The target is single-stranded DNA-binding protein, mitochondrial-like isoform X1, from Centruroides sculpturatus.

Target sequence: MNDCINQVTLLGRVGMDPQMRGSESNKVLIFTLATNTNYKYGSGETRQKTEWHRISVFREHLRSNLNQYLKKGSRVFVQGRIMYGEIKDSSGISHVTTTIVADDVVFLGDSRSRQIEQDED

Starting nanobody (VHH), numbered sequentially along the chain: QVQLVESGGGSVQAGGSLRLSCVASGDTSDIDTMGWFRQAPGKEREGVAALYTGSGTTYYADSVKGRFTVSLDNAKNTVYLQMNSLKPEDTALYYCAAMDWPLGLNLDPEYYYYWGQGTQVTVSA

A model of the two together, with the target as the first chain:
Amino acid sequence: MNDCINQVTLLGRVGMDPQMRGSESNKVLIFTLATNTNYKYGSGETRQKTEWHRISVFREHLRSNLNQYLKKGSRVFVQGRIMYGEIKDSSGISHVTTTIVADDVVFLGDSRSRQIEQDED
Amino acid sequence: QVQLVESGGGSVQAGGSLRLSCVASGDTSDIDTMGWFRQAPGKEREGVAALYTGSGTTYYADSVKGRFTVSLDNAKNTVYLQMNSLKPEDTALYYCAAMDWPLGLNLDPEYYYYWGQGTQVTVSA
């Protein structure tokens, strides 16, 4: 029996319109997600740090829904698992990087989006 | 955006060798992982070997370790599979696959999304 947990939960904003990649029978939808963390210095000053997450979606129904409705700036909840890979920079040097493979992505209601659609702001 | 074309398949007697090639074209500069998969009749597609295109780190299925070697020629955007000591159970349609969004070095076909059309390998007793 597997005693391990690999679970990542993120709530943030989409950084790019999603991209569908792959062949007719094997497709993945990818996008980036921004999360912000506030922290304080001893001076009382608050600073914000933004982390960018790579998100991959393989589940067909989820891909289809996101491809139709997800756009840059969408506010979403993502639950999935983290995977580690290797990315090559322009000089050919390899770096460890991460990707979150989403099991679920849920659109969060955004009163600003609704107001923009109805020309109220 | 990435096209993969396999070649080098054929028929060989048990104990023989074959070398498969897979040429990548299109937006190849972002490919981080390439692999070889195979599918025998009536079986599910299974991973054979994979490598990172940057570091050259490789990973092999237990069933082919010591017999198969995967390698890369970056100048030609070509990955090879050297298959030695072939057995009848190696008979399958062999596919090249790739990804350009890093998901790790693995032999799980669900994570690869660029695929070739396959090249047949037949090993007779």

All structures and outcomes below are model predictions, and none has been tested experimentally.

## Candidate 1: position 54

The mutation p.Gly54Ser adds a small polar side chain in the binder's CDR2, where glycine only grazes the target's Lys88 and Ser94. With the starting design as the baseline, it lowers predicted affinity. The variant cannot be placed reliably on the target, and glycine's sparse contacts do not explain the loss.

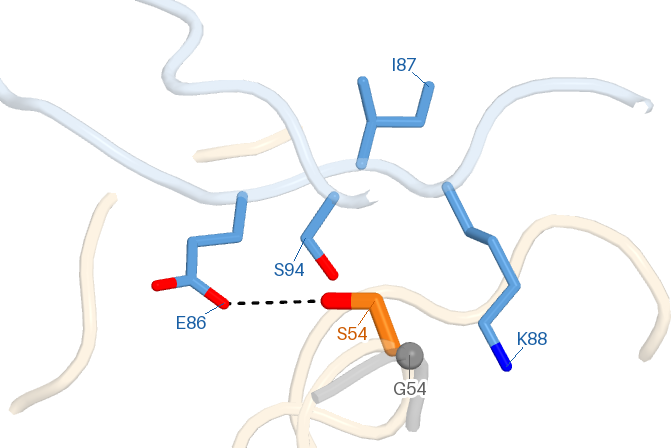
Close-up of p.Gly54Ser near target Glu86, Ile87, Lys88 and Ser94, with the old side chain gray, the new one orange and target residues blue. These views use one predicted model apiece and draw its polar contacts as dashes; the text counts only contacts that most of the models share.

## Candidate 2: position 100

In CDR3, p.Asp100Val replaces an aspartate that lies against the target's Arg21 and forms a salt bridge with it. The variant is predicted to bind much worse, and its position is uncertain. Valine cannot pair with a positive charge, so the missing salt bridge is the likely cause.

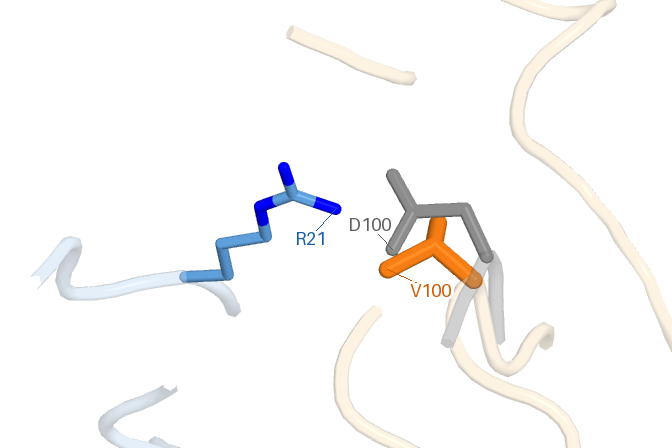
Close-up of p.Asp100Val laid onto the earlier design's pose, with target Arg21.

## Candidate 3: position 111

The mutation p.Tyr111Met removes a CDR3 ring that packs against target Phe58 and Met83 and hydrogen-bonds to Arg81. The computed binding call is a large loss, with no dependable binding mode. Methionine is hydrophobic, but its flexible chain probably substitutes poorly for a flat ring.

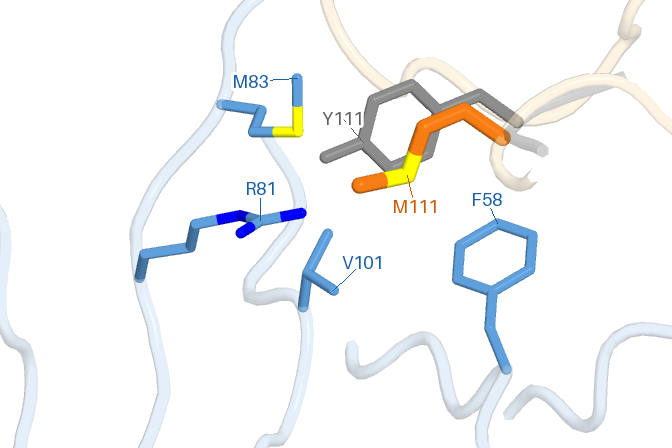
Close-up of p.Tyr111Met with target Phe58, Arg81, Met83 and Val101.

## Candidate 4: positions 55, 102 and 113

This candidate combines p.Ser55Ile in CDR2 with p.Pro102Gly and p.Tyr113Ala in CDR3. Ser55 hydrogen-bonds to target Glu86 and, through its backbone, Ser94. Pro102 brushes target Arg54, Gly85, Glu86, Thr97 and Thr99. Tyr113 rests on target Arg21, Gly22, Asn26 and Val28, with a backbone hydrogen bond to Ser23.

The modelled complex is far weaker than that of the working design, and its geometry is unresolved. Losing the serine hydroxyl or the broad tyrosine ring could be costly, but no single mutation can be blamed.

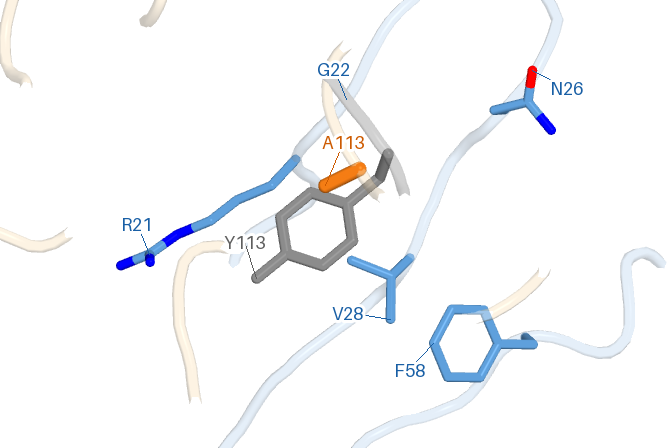
Close-up of p.Tyr113Ala laid onto the earlier design's pose, with target Arg21, Gly22, Asn26, Val28 and Phe58.

## Candidate 5: position 103

The mutation p.Leu103Phe enlarges a CDR3 side chain that sits against target Phe58 and Thr99. If it goes ahead, the working design is expected to remain by far the better binder. No clear arrangement emerges for the variant, whose bulky nonpolar ring may fit this site poorly.

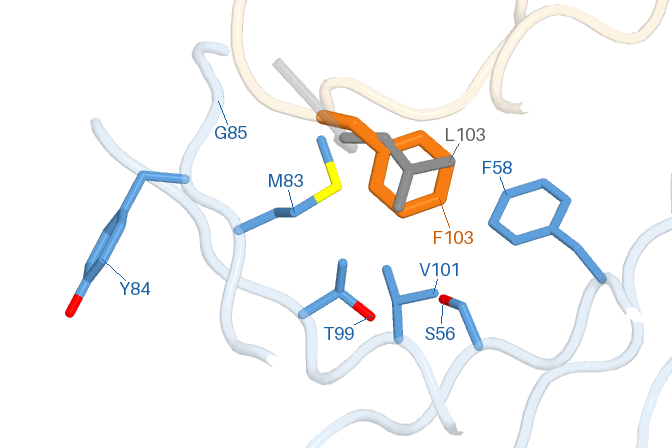
Close-up of p.Leu103Phe with target Ser56, Phe58, Met83, Tyr84, Gly85, Thr99 and Val101.

## Candidate 6: position 111

With p.Tyr111Val, a short branched side chain replaces the tyrosine contacting target Phe58, Met83 and Arg81. Predicted affinity falls far below that of the working design, and docking is unreliable. Together with the methionine result, this suggests that hydrophobicity without a ring is insufficient here.

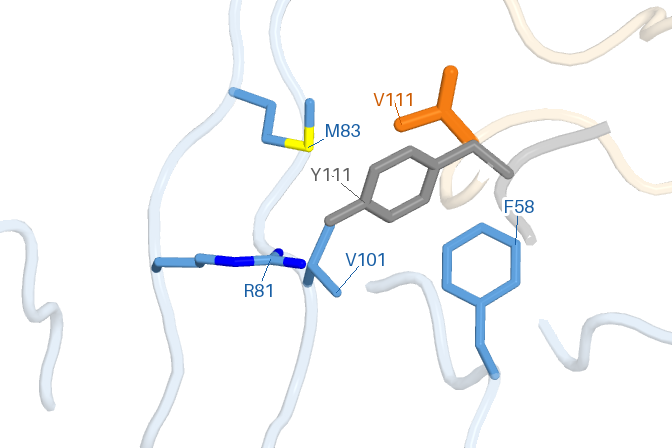
Close-up of p.Tyr111Val with target Phe58, Arg81, Met83 and Val101.

## Candidate 7: position 52

In CDR2, p.Tyr52Arg replaces a ring lying across target Gly85 and Glu86. The variant is predicted to bind much worse and finds no convincing placement. Although arginine could pair with glutamate, a flat ring probably suits the strand surface exposed at the glycine better.

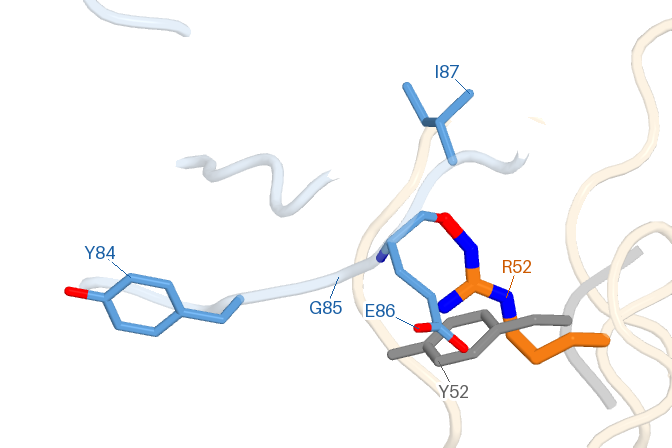
Close-up of p.Tyr52Arg with target Tyr84, Gly85, Glu86 and Ile87.

## Candidate 8: position 102

The mutation p.Pro102Leu changes the proline that lightly contacts target Arg54, Gly85, Glu86, Thr97 and Thr99. The computed call against the working design is a large loss, with the complex poorly defined. The loop may run too close to the target to accommodate leucine.

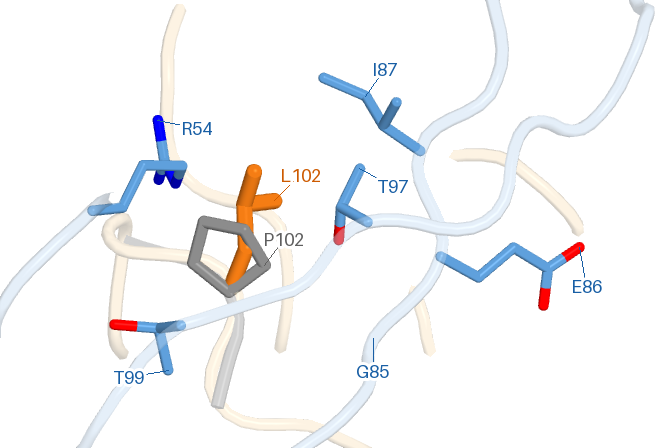
Close-up of p.Pro102Leu with target Arg54, Gly85, Glu86, Ile87, Thr97 and Thr99.

## Candidate 9: positions 54, 100 and 102

This candidate combines p.Gly54Arg, p.Asp100Trp and p.Pro102His. The original glycine and proline touch the target only lightly, while the aspartate pairs with its Arg21. The complex is predicted to be far less tight than that of the working design, and no trustworthy structure results. Added bulk and removal of the acidic side chain are plausible causes, but cannot be separated.

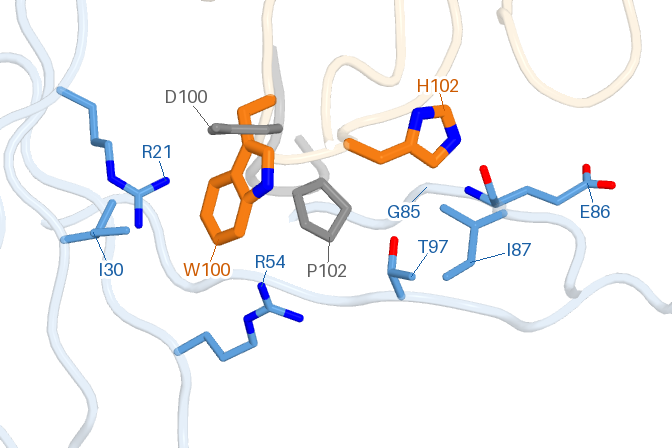
Close-up of p.Pro102His and p.Asp100Trp with target Arg21, Ile30, Arg54, Gly85, Glu86, Ile87 and Thr97.

## Candidate 10: positions 54, 103 and 111

This candidate combines p.Gly54Thr, p.Leu103His and p.Tyr111Phe. The glycine skims target Lys88 and Ser94, the leucine meets Phe58 and Thr99, and the tyrosine contacts Phe58, Met83 and Arg81. With these mutations, the working design is expected to be outperformed by a wide margin, so all are carried forward.

Thr54 hydrogen-bonds to target Glu86, packs along Glu86, Ile87 and Lys88, and makes backbone hydrogen bonds to Lys88 and Ser94. His103 keeps leucine's packing partners and adds packing and a hydrogen bond with target Ser56. Phe111 stays on target Phe58 and Met83 without the bond to Arg81. Elsewhere, binder Pro102 settles against target Arg54, while binder Asp32 and Thr53 lose their hydrogen bonds to Lys88, and Asp32 leaves Ile87.

Threonine's methyl group may offer packing that serine lacks, and histidine supplies polarity that phenylalanine lacks. At position 111, the ring seems to matter more than the hydroxyl. However, no mutation is isolated, so the credit belongs to the combination.

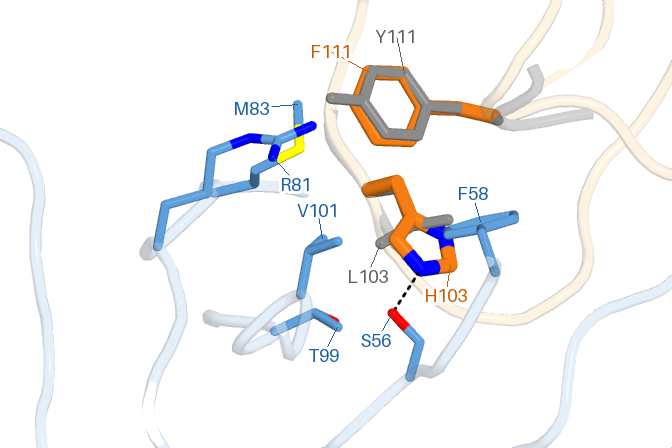
Close-up of p.Leu103His and p.Tyr111Phe with target Ser56, Phe58, Arg81, Met83, Thr99 and Val101.

## Candidate 11: position 103

The mutation p.His103Ile replaces the histidine that hydrogen-bonds to target Ser56 and packs against Ser56, Phe58 and Thr99. With the new working design as the baseline, it sharply lowers predicted affinity and leaves the binder's placement in doubt. Isoleucine cannot make that bond. Leucine cannot either, yet gives a defined complex in the starting design, so shape probably matters too.

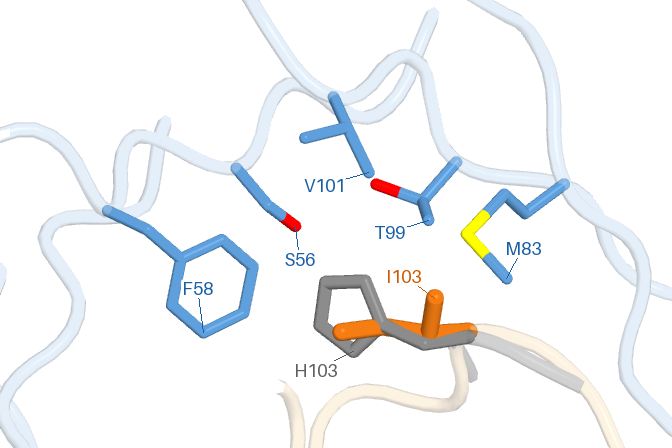
Close-up of p.His103Ile with target Ser56, Phe58, Met83, Thr99 and Val101.

## Candidate 12: position 102

Here p.Pro102Leu is applied to the current working design, where proline packs against target Arg54, Gly85 and Thr97 and its backbone hydrogen-bonds to Thr99. The variant is predicted to bind much worse, again without a settled orientation. The same result in both backgrounds supports the inference that space here is limited.

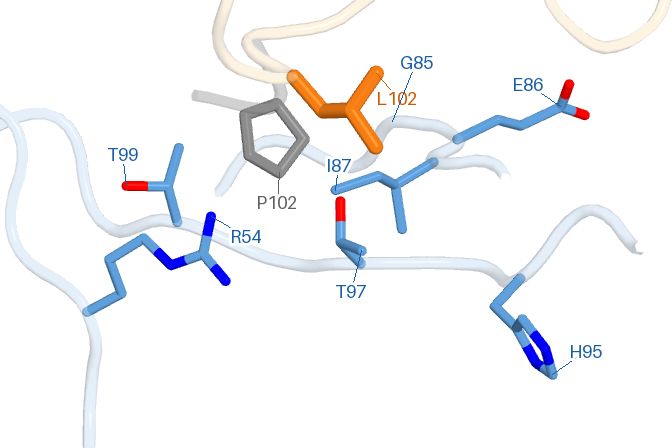
Close-up of p.Pro102Leu with target Arg54, Gly85, Glu86, Ile87, His95, Thr97 and Thr99.

## Candidate 13: position 114

In CDR3, p.Tyr114Gln replaces a ring resting on target Gly22. The computed binding call is a large loss, with no credible docking. This small contact hardly explains the size of the effect, though the ring may also support the binder's own loop.

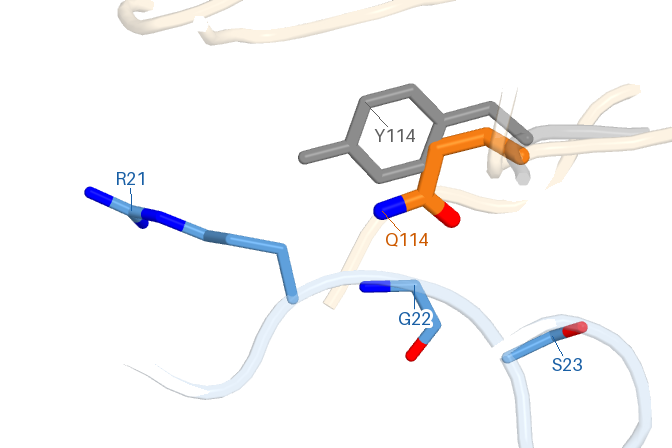
Close-up of p.Tyr114Gln with target Arg21, Gly22 and Ser23.

## Candidate 14: position 102

The mutation p.Pro102Gly, now alone, removes the ring that meets target Arg54, Gly85 and Thr97. The modelled complex is tighter than that of the working design, and the mutation is carried forward.

Gly102 gives up the packing but retains the backbone hydrogen bond to target Thr99, and binder Trp101 gains one to the same residue. In CDR1, Asp30 forms a salt bridge with target Arg21, and Asp32 packs against target Glu86. Binder Gly104 loses a backbone bond to target Tyr84, and binder Glu110 loses a salt bridge with target Arg81.

Glycine probably lets the loop settle into a space too tight for leucine. The loss in candidate 4 may therefore reflect its other mutations or its different background.

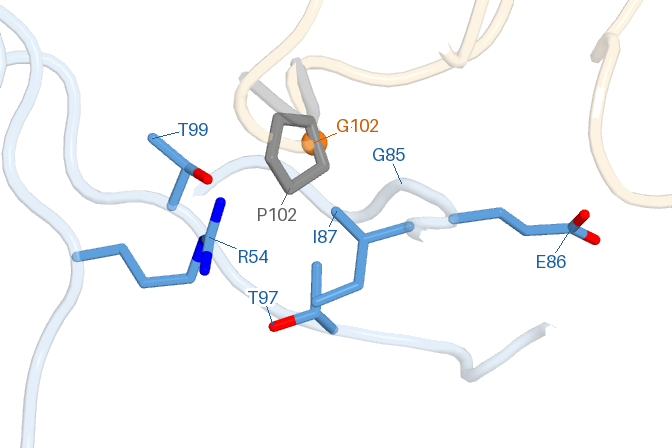
Close-up of p.Pro102Gly with target Arg54, Gly85, Glu86, Ile87, Thr97 and Thr99.

## Candidate 15: position 113

The mutation p.Tyr113Trp enlarges the ring lying against target Arg21, Gly22, Asn26, Val28 and Phe58, beside a backbone hydrogen bond to Ser23. If it goes ahead, the working design is expected to remain the better binder.

Tryptophan keeps the packing partners but loses the Ser23 bond. Binder Trp101 gains contact with target Phe31, while binder Asp32 leaves target Glu86. The larger ring may displace the backbone enough to break the hydrogen bond.

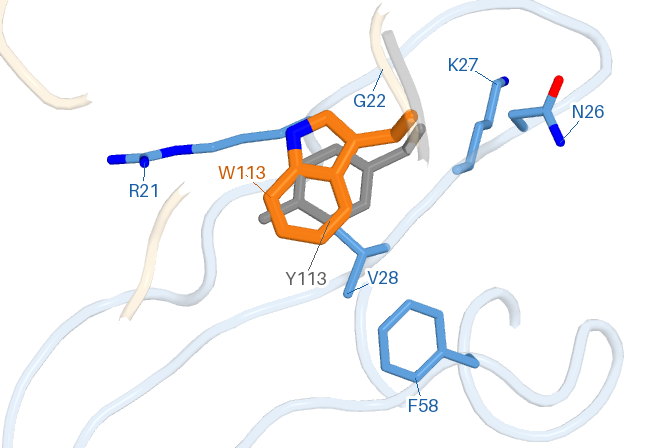
Close-up of p.Tyr113Trp with target Arg21, Gly22, Asn26, Lys27, Val28 and Phe58.

## Final design and target preferences

The best design is candidate 14, carrying p.Gly54Thr, p.Pro102Gly, p.Leu103His and p.Tyr111Phe. It is predicted to bind far better than the starting design, although confidence in its interface is only moderate.

Final sequence: QVQLVESGGGSVQAGGSLRLSCVASGDTSDIDTMGWFRQAPGKEREGVAALYTTSGTTYYADSVKGRFTVSLDNAKNTVYLQMNSLKPEDTALYYCAAMDWGHGLNLDPEFYYYWGQGTQVTVSA

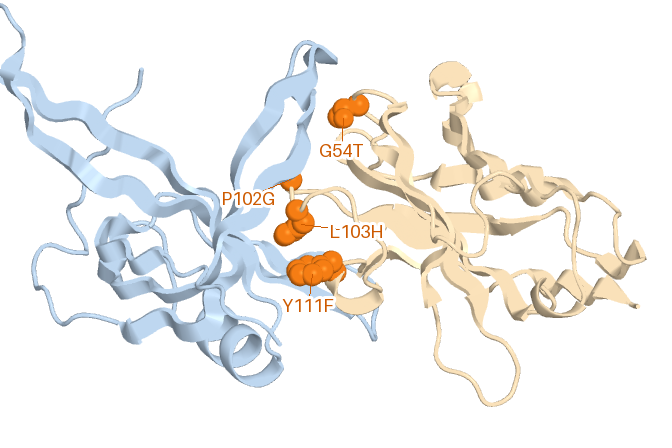
The whole final complex, with the target pale blue, the binder pale orange and side chains that differ from the start as orange spheres.

The predictions favor a binder that covers the target's strands with aromatic rings and anchors them with polar contacts. In CDR3, they favor acidic Asp100 opposite target Arg21, glycine at 102 beside target Thr99, and histidine at 103 bonding to target Ser56. Position 111 calls for an aromatic ring against target Phe58 and Met83, and positions 113 and 114 for tyrosines around target Gly22. Binder Trp101 packs against target Ile30, Thr32 and Arg54, but is never varied.

In CDR2, the favored arrangement places Tyr52 over target Gly85 and Glu86, with the hydroxyl-bearing Thr54 and Ser55 bonding to Glu86. Evidence for those last residues comes only from combined mutations.

The predictions argue against removing the charge at binder position 100, adding bulk at 102, or using phenylalanine or isoleucine at 103. They also disfavor serine at 54, tryptophan at 113, and the nonaromatic replacements tried at 52, 111 and 114.